# Shaping a nanobody against a bacterial DUF3024 protein

A tryptophan juts from a loop of this target, a bacterial DUF3024 domain-containing protein, and the starting nanobody rests its CDR2 against the ring. All structures and binding effects here are model predictions, and experiments might show otherwise.

Target sequence: MIDNKDIISMAEVQIRSFVESKRPQDIEVRKKLDFGYSWDGQTALLFEIRPQWNNPAHILHIEFAKIKYIKSSKQWKLYWRRASGKWEAYEPIPSSDNLQELITEISHDGYGCFFG

Starting nanobody: QVQLQESGGGLVQAGGSLRLSCAKSGRGFGLRAMGWFRQAPGKEREFVAAIYWRDGDTNYADSVKGRFTILRDKGMNTAYLQMNSLEPEDTAVYYCAAGAYDLRANNLKVFWGQGTQVTVSS

The two are predicted to dock like this:
């Protein structure tokens, strides 16, 4: 039996690995566009990192994906960010008991919800 | 490969309005920004306006501030340039440009549209 603690303990490693795989290797590209994440033990937020246009010393973190674990159902929920800034459930696969399935969906981005 | 499909150019009288559009298609790239440059005969290409794709932050050349507005529709992967109060000095070929992120190579590229003529008569 896999309990919530086991699932949660593996989650950040999977999320970090995915985000690192999307980061540019070229340092000069990273100055223009990079990626990061936050994790609070239940919710991951994936974000784009870039300088603000007219104030390049101000570095923006613009969230584009939310992945939240629901302990009662042992399910991960996936959200994408609408142009309004509101989070919306990702209708093609709004939840899964397999975090890697959701990560693969984000990476494929078949509907342009995450990378445009 | 990214393809940019442009429309909306033409001939208009001074003081008039036009709306340009540019739609991104193709797989393997995300969008960082879209915008327009323009080139009048005998002049170098100059920046007009751009919009960051994820958050909608905008930038405008001083010569068009207050008259032009750049907008995006993320669902259609399309940017629009609303051009109001057009002047003869706005006459140029307008080129859509997309700053794109290669999702496989993790690098940035710029793609250009074919250009569209905007002619403003006095």
């Amino acid at each position: 039996m896999i309990d919530n603690k086991d699932i949660i303990s593996m989650a950040e490693v999977q999320i970090r690995s995915f985000v690192e795989s999307k980061r540019p290797q070229d340092i000069e590209v990273r100055k223009k566009l990079d990626f990061g994440y936050s994790w609070d033990g239940q919710t991951a937020l994936l974000f784009e990192i870039r300088p603000q246009w007219n104030n390049p010393a101000h570095i923006l973190h613009i969230e584009f994906a939310k992945i939240k674990y629901i302990k009662s159902s042992k399910q991960w929920k996936l959200y994408w960010r609408r142009a309004s800034g509101k989070w919306e459930a990702y209708e093609p696969i709004p939840s899964s008991d397999n975090l890697q399935e959701l990560i693969t969906e984000i990476s494929h981005d078949g509907y342009g919800c995450f990378f445009g | 490969q990214v393809q940019l499909q442009e429309s909306g150019g033409g001939l208009v009288q001074a003081g008039g309005s036009l709306r340009l559009s540019c739609a991104k298609s193709g797989r393997g790239f995300g969008l960082r920004a879209m915008g327009w440059f323009r080139q009048a005969p005998g002049k170098e290409r100059e920046f007009v306006a751009a919009i960051y794709w994820r958050d909608g932050d905008t930038n405008y050349a001083d010569s068009v501030k207050g008259r032009f507005t750049i907008l995006r529709d993320k669902g259609m992967n399309t940017a629009y340039l609303q051009m109001n109060s057009l002047e003869p000095e706005d006459t140029a070929v307008y080129y859509c440009a997309a700053g794109a992120y290669d999702l496989r190579a993790n690098n940035l590229k710029v793609f250009w549209g074919q250009g569209t003529q905007v002619t403003v008569s006095s």

Numbering runs sequentially along each chain, without an antibody scheme. Every substitution is in the binder, and each design is compared with the parent sequence, the best so far.

## G30Q + Y52F

What follows from adding an amide in CDR1 and removing a hydroxyl in CDR2?

Result: Computed binding goes down. G30 only grazes target F115 and G116, while Q30 leans on F115 and hydrogen-bonds to target E48. F52 meets target R50 and W53 as the tyrosine does, but binder R32 leaves target L33. These contacts do not clearly explain the decline.

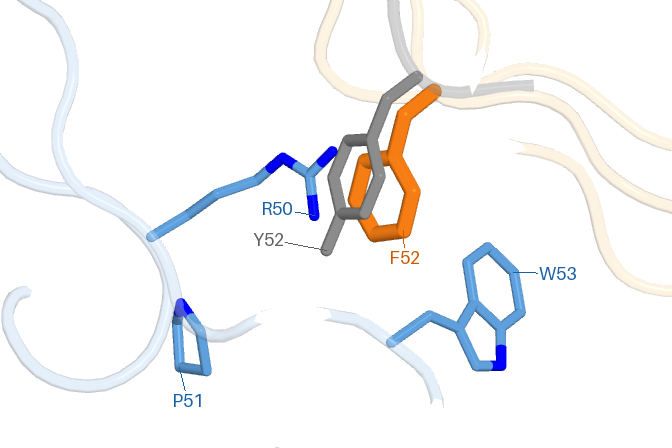
Y52F beside target R50, P51 and W53, with the old side chain gray, the new one orange and the target blue. In every panel, a dashed line is a polar contact in that particular model; the text follows the consensus of the predictions, so the two can differ.

## N106G

How does CDR3 respond to losing this side chain?

Result: The design is expected to be a much weaker binder. N106 lies against target K22 and R23 and hydrogen-bonds to the backbone of S21 and R23. Glycine makes only a backbone bond to K22, suggesting that a polar side chain helps hold this helix end.

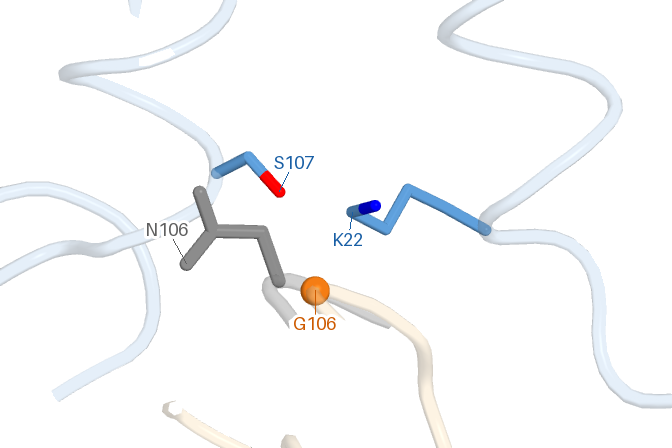
N106G near target K22 and S107, with the old binder laid onto the new pose.

## L31T + D57E + L103F

What happens with a substitution in each CDR?

Result: The combination is expected to enhance affinity and becomes the parent sequence. D57 hardly reaches the target, whereas the longer E57 forms a salt bridge with target R50 and bonds to the backbone of target W53 and N54. T31 keeps the backbone bond to target F115, and F103 lies against target K22 and F115. Binder R32 and K74 lose contacts. Glutamate's reach plausibly helps, though it is not tested alone.

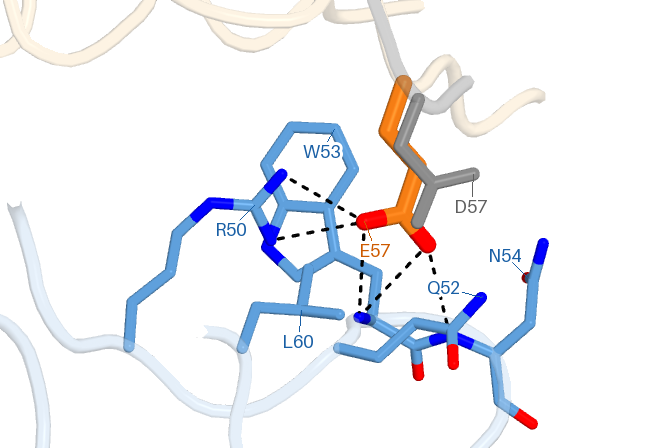
D57E with target R50, Q52, W53, N54 and L60.

## Y101D + L108F

How do an acid and a phenyl ring fare in CDR3?

Result: Computed binding drops sharply, and the variant cannot be placed reliably. In the parent sequence, Y101 covers target P24, L33 and F35 and bonds to the K22 backbone, while L108 meets target V29, K32 and L33. Aspartate probably suits this greasy patch poorly, but the bulkier F108 could also interfere.

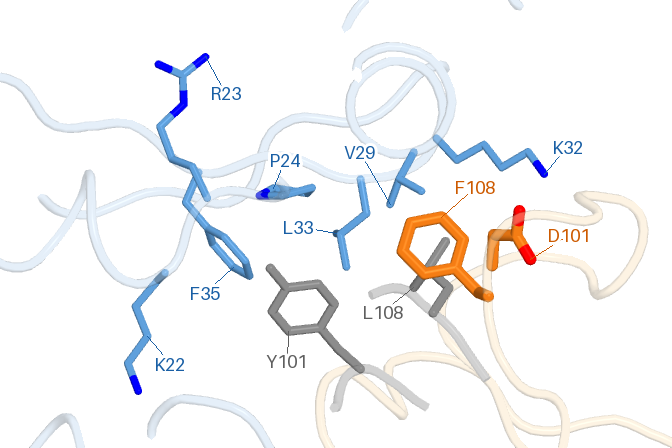
Y101D + L108F overlaid on the earlier pose, near target K22, P24, V29, L33 and F35.

## R32H

What does exchanging a CDR1 arginine for histidine do?

Result: Predicted affinity is essentially unchanged, so the parent sequence stays. R32 only brushes target K32 and L33. H32 settles against L33, apparently adding little.

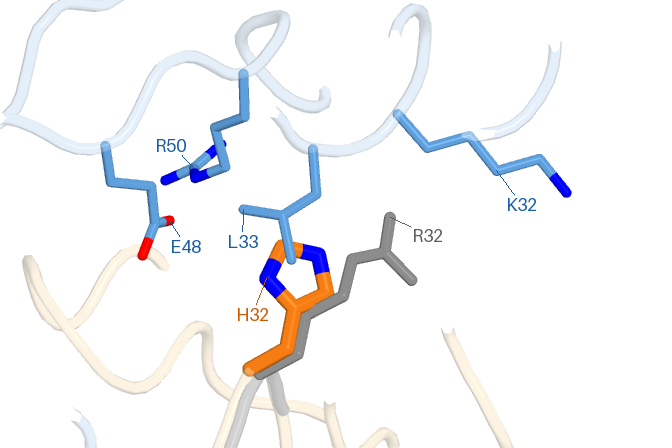
R32H with target K32, L33, E48 and R50.

## N106R

What if this CDR3 side chain is longer and positively charged?

Result: The design is a better predicted binder and is carried forward. In the parent sequence, N106 bonds only to the target S21 backbone. R106 bonds to the backbone of E20, S21 and R23 and touches Q25. Its guanidinium group offers several hydrogen-bond donors, which likely suit the carbonyls exposed at a helix end.

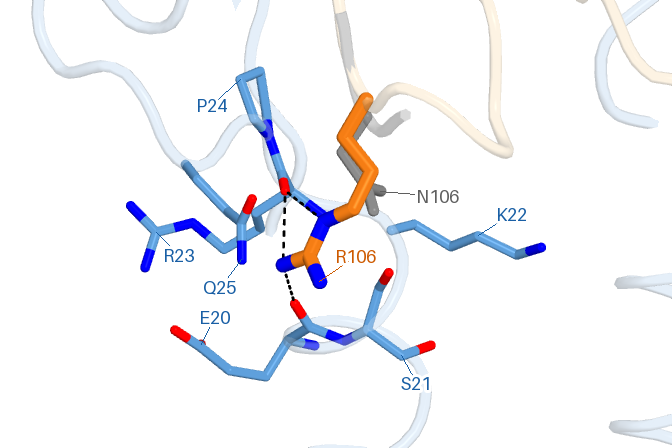
N106R beside target residues E20 to Q25.

## R32A + Y101R

What comes of removing an arginine from CDR1 and adding one to CDR3?

Result: The pair is expected to reduce affinity greatly, with no dependable placement. Alanine lacks the side chain with which R32 reaches the target K32 backbone, and R101 puts charge where a ring covers target P24, L33 and F35. Since position 32 tolerates histidine, losing the tyrosine is the likelier cause.

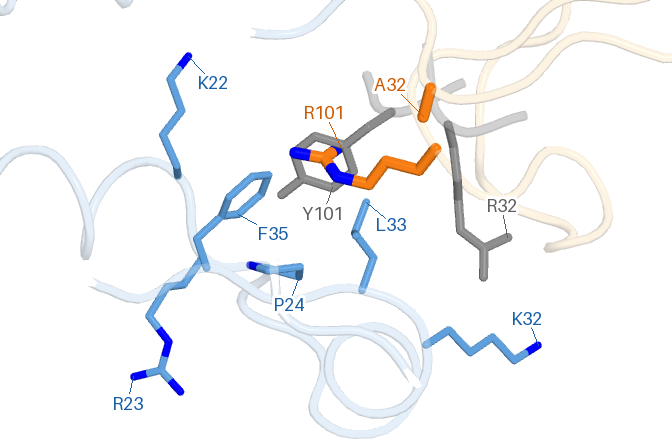
R32A + Y101R near target K22, P24, K32, L33 and F35.

## T31K + F103Y + R106W

How does the interface respond to a CDR1 lysine and two new CDR3 aromatics?

Result: This design scores far below the parent sequence in predicted binding, and its position is uncertain. Tryptophan cannot reproduce the multiple backbone bonds of R106. However, K31 and Y103 both alter residues next to target F115, so the cause remains open.

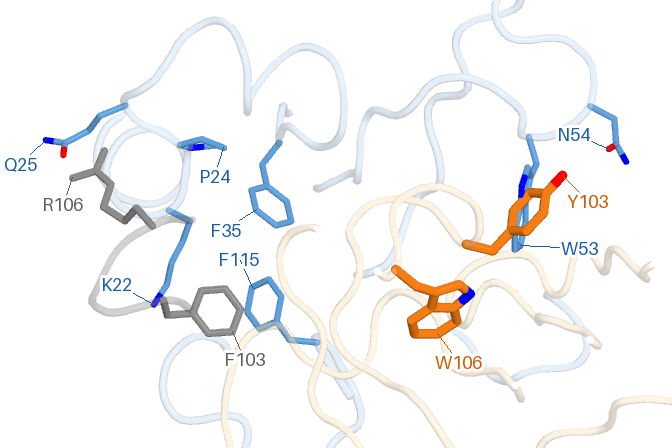
F103Y + R106W overlaid on the earlier pose, with target residues including K22, P24, Q25 and F115.

## G30F + F103L

What happens when CDR1 gains a ring and CDR3 returns to leucine?

Result: Computed binding goes up, and both substitutions are kept. Where glycine offers almost nothing, F30 nestles among target L33, F35, E48, F64 and F115. L103 preserves the contacts with target K22 and F115, and binder K24 and T31 gain bonds to the target G116 backbone. Filling a largely hydrophobic pocket is the probable benefit, although G30F is not isolated.

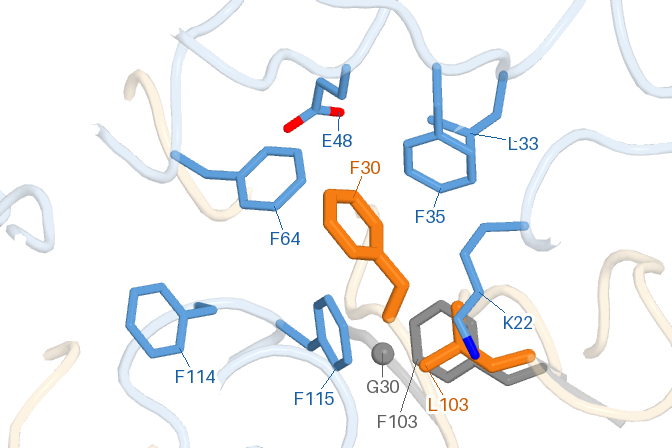
G30F + F103L with target K22, L33, F35, E48, F64 and F115.

## R27K + I51V + R106F

What follows from replacing two arginines and trimming a CDR2 isoleucine?

Result: The design is a far poorer predicted binder. K27 loses the hydrogen bond to target H108, and F106 makes no lasting contact in place of the arginine's backbone bonds. V51 merely skims target W53. Either arginine could account for the loss.

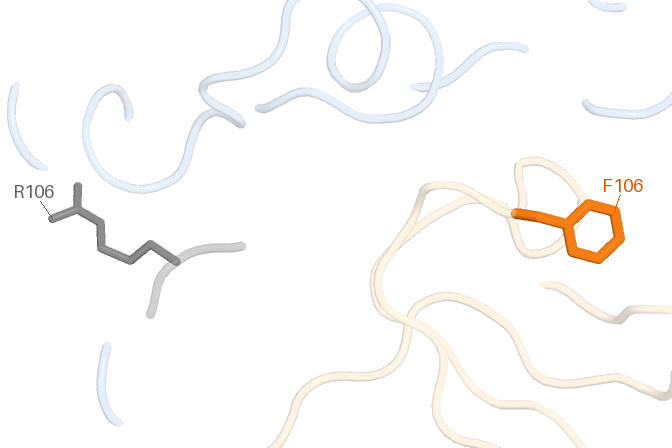
R106F with the old binder laid onto the new pose and no target residue near enough to draw.

## I51T + R106Y

How do hydroxyl-bearing side chains fare in CDR2 and CDR3?

Result: Expected affinity falls steeply, leaving no trustworthy complex. I51 has no consistent target contact, which points toward position 106, where one hydroxyl would replace a group bonding to target E20, S21 and R23. An effect of T51 on the nanobody's fold remains possible.

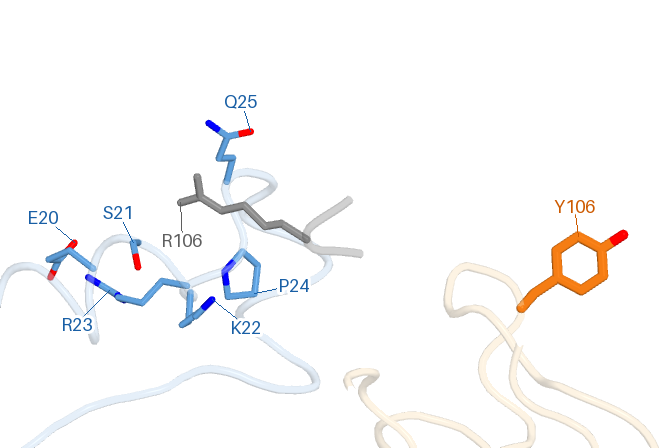
R106Y overlaid on the earlier pose, beside target E20 to Q25.

## R54K + Y101H + R106K

What do two lysines and a smaller ring do across CDR2 and CDR3?

Result: Computed binding goes far down, and no reliable arrangement emerges. In the parent sequence, R54 pairs with target E48 and bonds to the F115 backbone. Lysine keeps the charge at 54 and 106 but offers a less extensive bonding group, while H101 is more polar than tyrosine. Any of these could contribute.

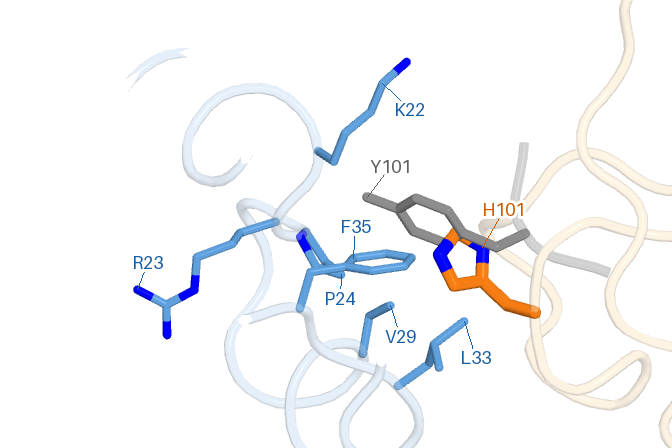
Y101H near target K22, P24, V29, L33 and F35.

## T31S

What is the effect of removing a methyl group in CDR1?

Result: The design is level with the parent sequence in predicted binding and is not adopted. S31 loses the hydrogen bond to target G116 but keeps the backbone bond to F115, which needs no particular side chain.

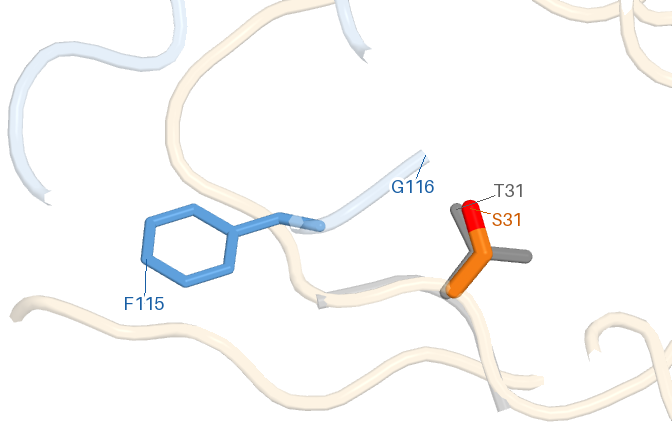
T31S with target F115 and G116.

## Y52E

What happens when a CDR2 ring becomes an acid?

Result: Computed binding holds steady, and the tyrosine stays. E52 gives up contact with target W53 and forms a salt bridge with target R50, while binder R32 comes close to that like-charged arginine. Gains and losses may cancel.

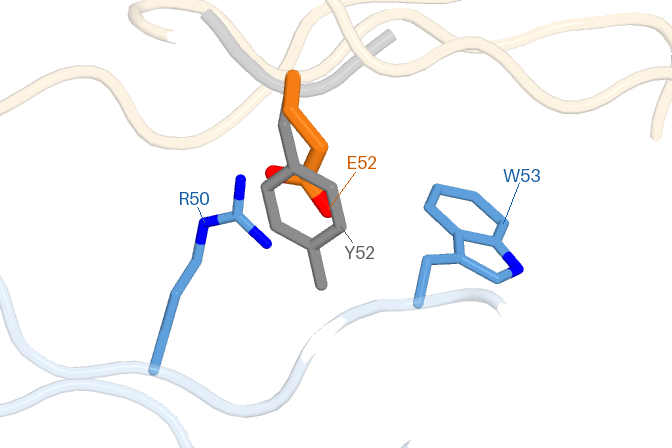
Y52E with target R50 and W53.

## F30Y + T31I + A33G

How does CDR1 respond to three substitutions at once?

Result: Expected affinity is about the same, so the parent sequence stands. Y30 fills the same pocket and adds a hydrogen bond to target E48. I31 keeps the backbone bond to target F115 but loses the bond to G116. Position 33 stays clear of the target.

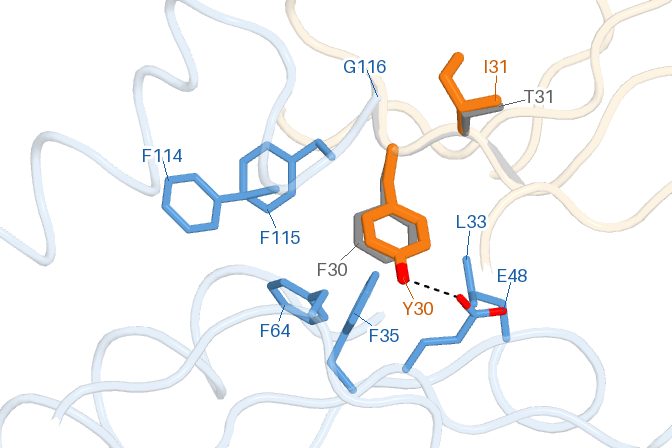
F30Y + T31I with target L33, F35, E48, F64, F115 and G116.

## R106F

What does phenylalanine at this CDR3 position do by itself?

Result: It is expected to reduce affinity severely, and the variant has no convincing placement. A phenyl ring cannot donate the hydrogen bonds that R106 makes to target E20, S21 and R23. This substitution alone could therefore explain the loss with R27K + I51V + R106F.

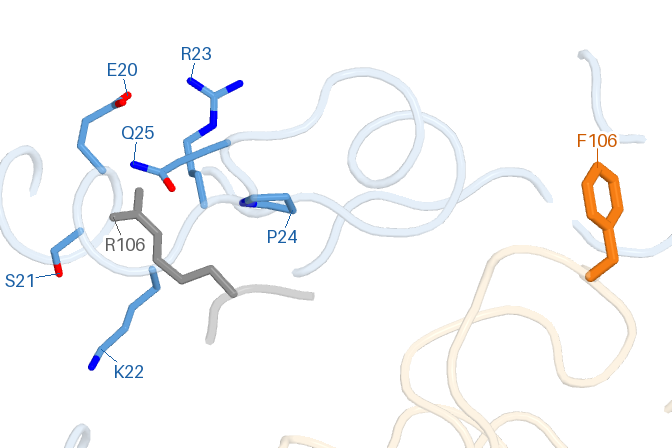
R106F overlaid on the earlier pose, beside target E20 to Q25.

## What the predictions favor

The best design carries G30F + L31T + D57E + N106R. It is expected to be a much stronger binder than the start, and its interface is modelled with confidence.

Final nanobody: QVQLQESGGGLVQAGGSLRLSCAKSGRGFFTRAMGWFRQAPGKEREFVAAIYWRDGETNYADSVKGRFTILRDKGMNTAYLQMNSLEPEDTAVYYCAAGAYDLRARNLKVFWGQGTQVTVSS

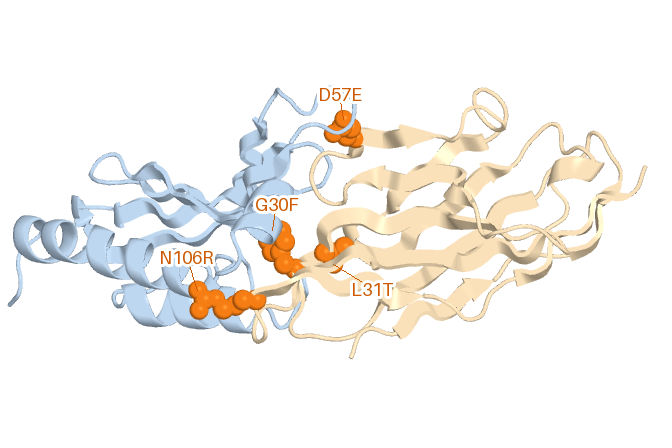
The final complex, with the target pale blue, the binder pale orange and side chains that differ from the start as orange spheres.

The clearest preference is for arginine at binder position 106, donating hydrogen bonds to the target backbone at E20, S21 and R23. The predictions also favor phenylalanine or tyrosine at 30, in the pocket lined by target L33, F35, F64 and F115, and Y101 over the neighboring hydrophobic patch. Binder E57 and D55 complement target R50, binder R54 pairs with target E48, and L103 and L108 supply nonpolar contact. Apart from R106, these preferences rest on combined substitutions or contacts alone.

Binder positions 31, 32 and 52 allow some variety. Avoid glycine or aromatics at 106, and be wary of charged or smaller polar residues at 101, since every design carrying one is predicted to bind far more weakly.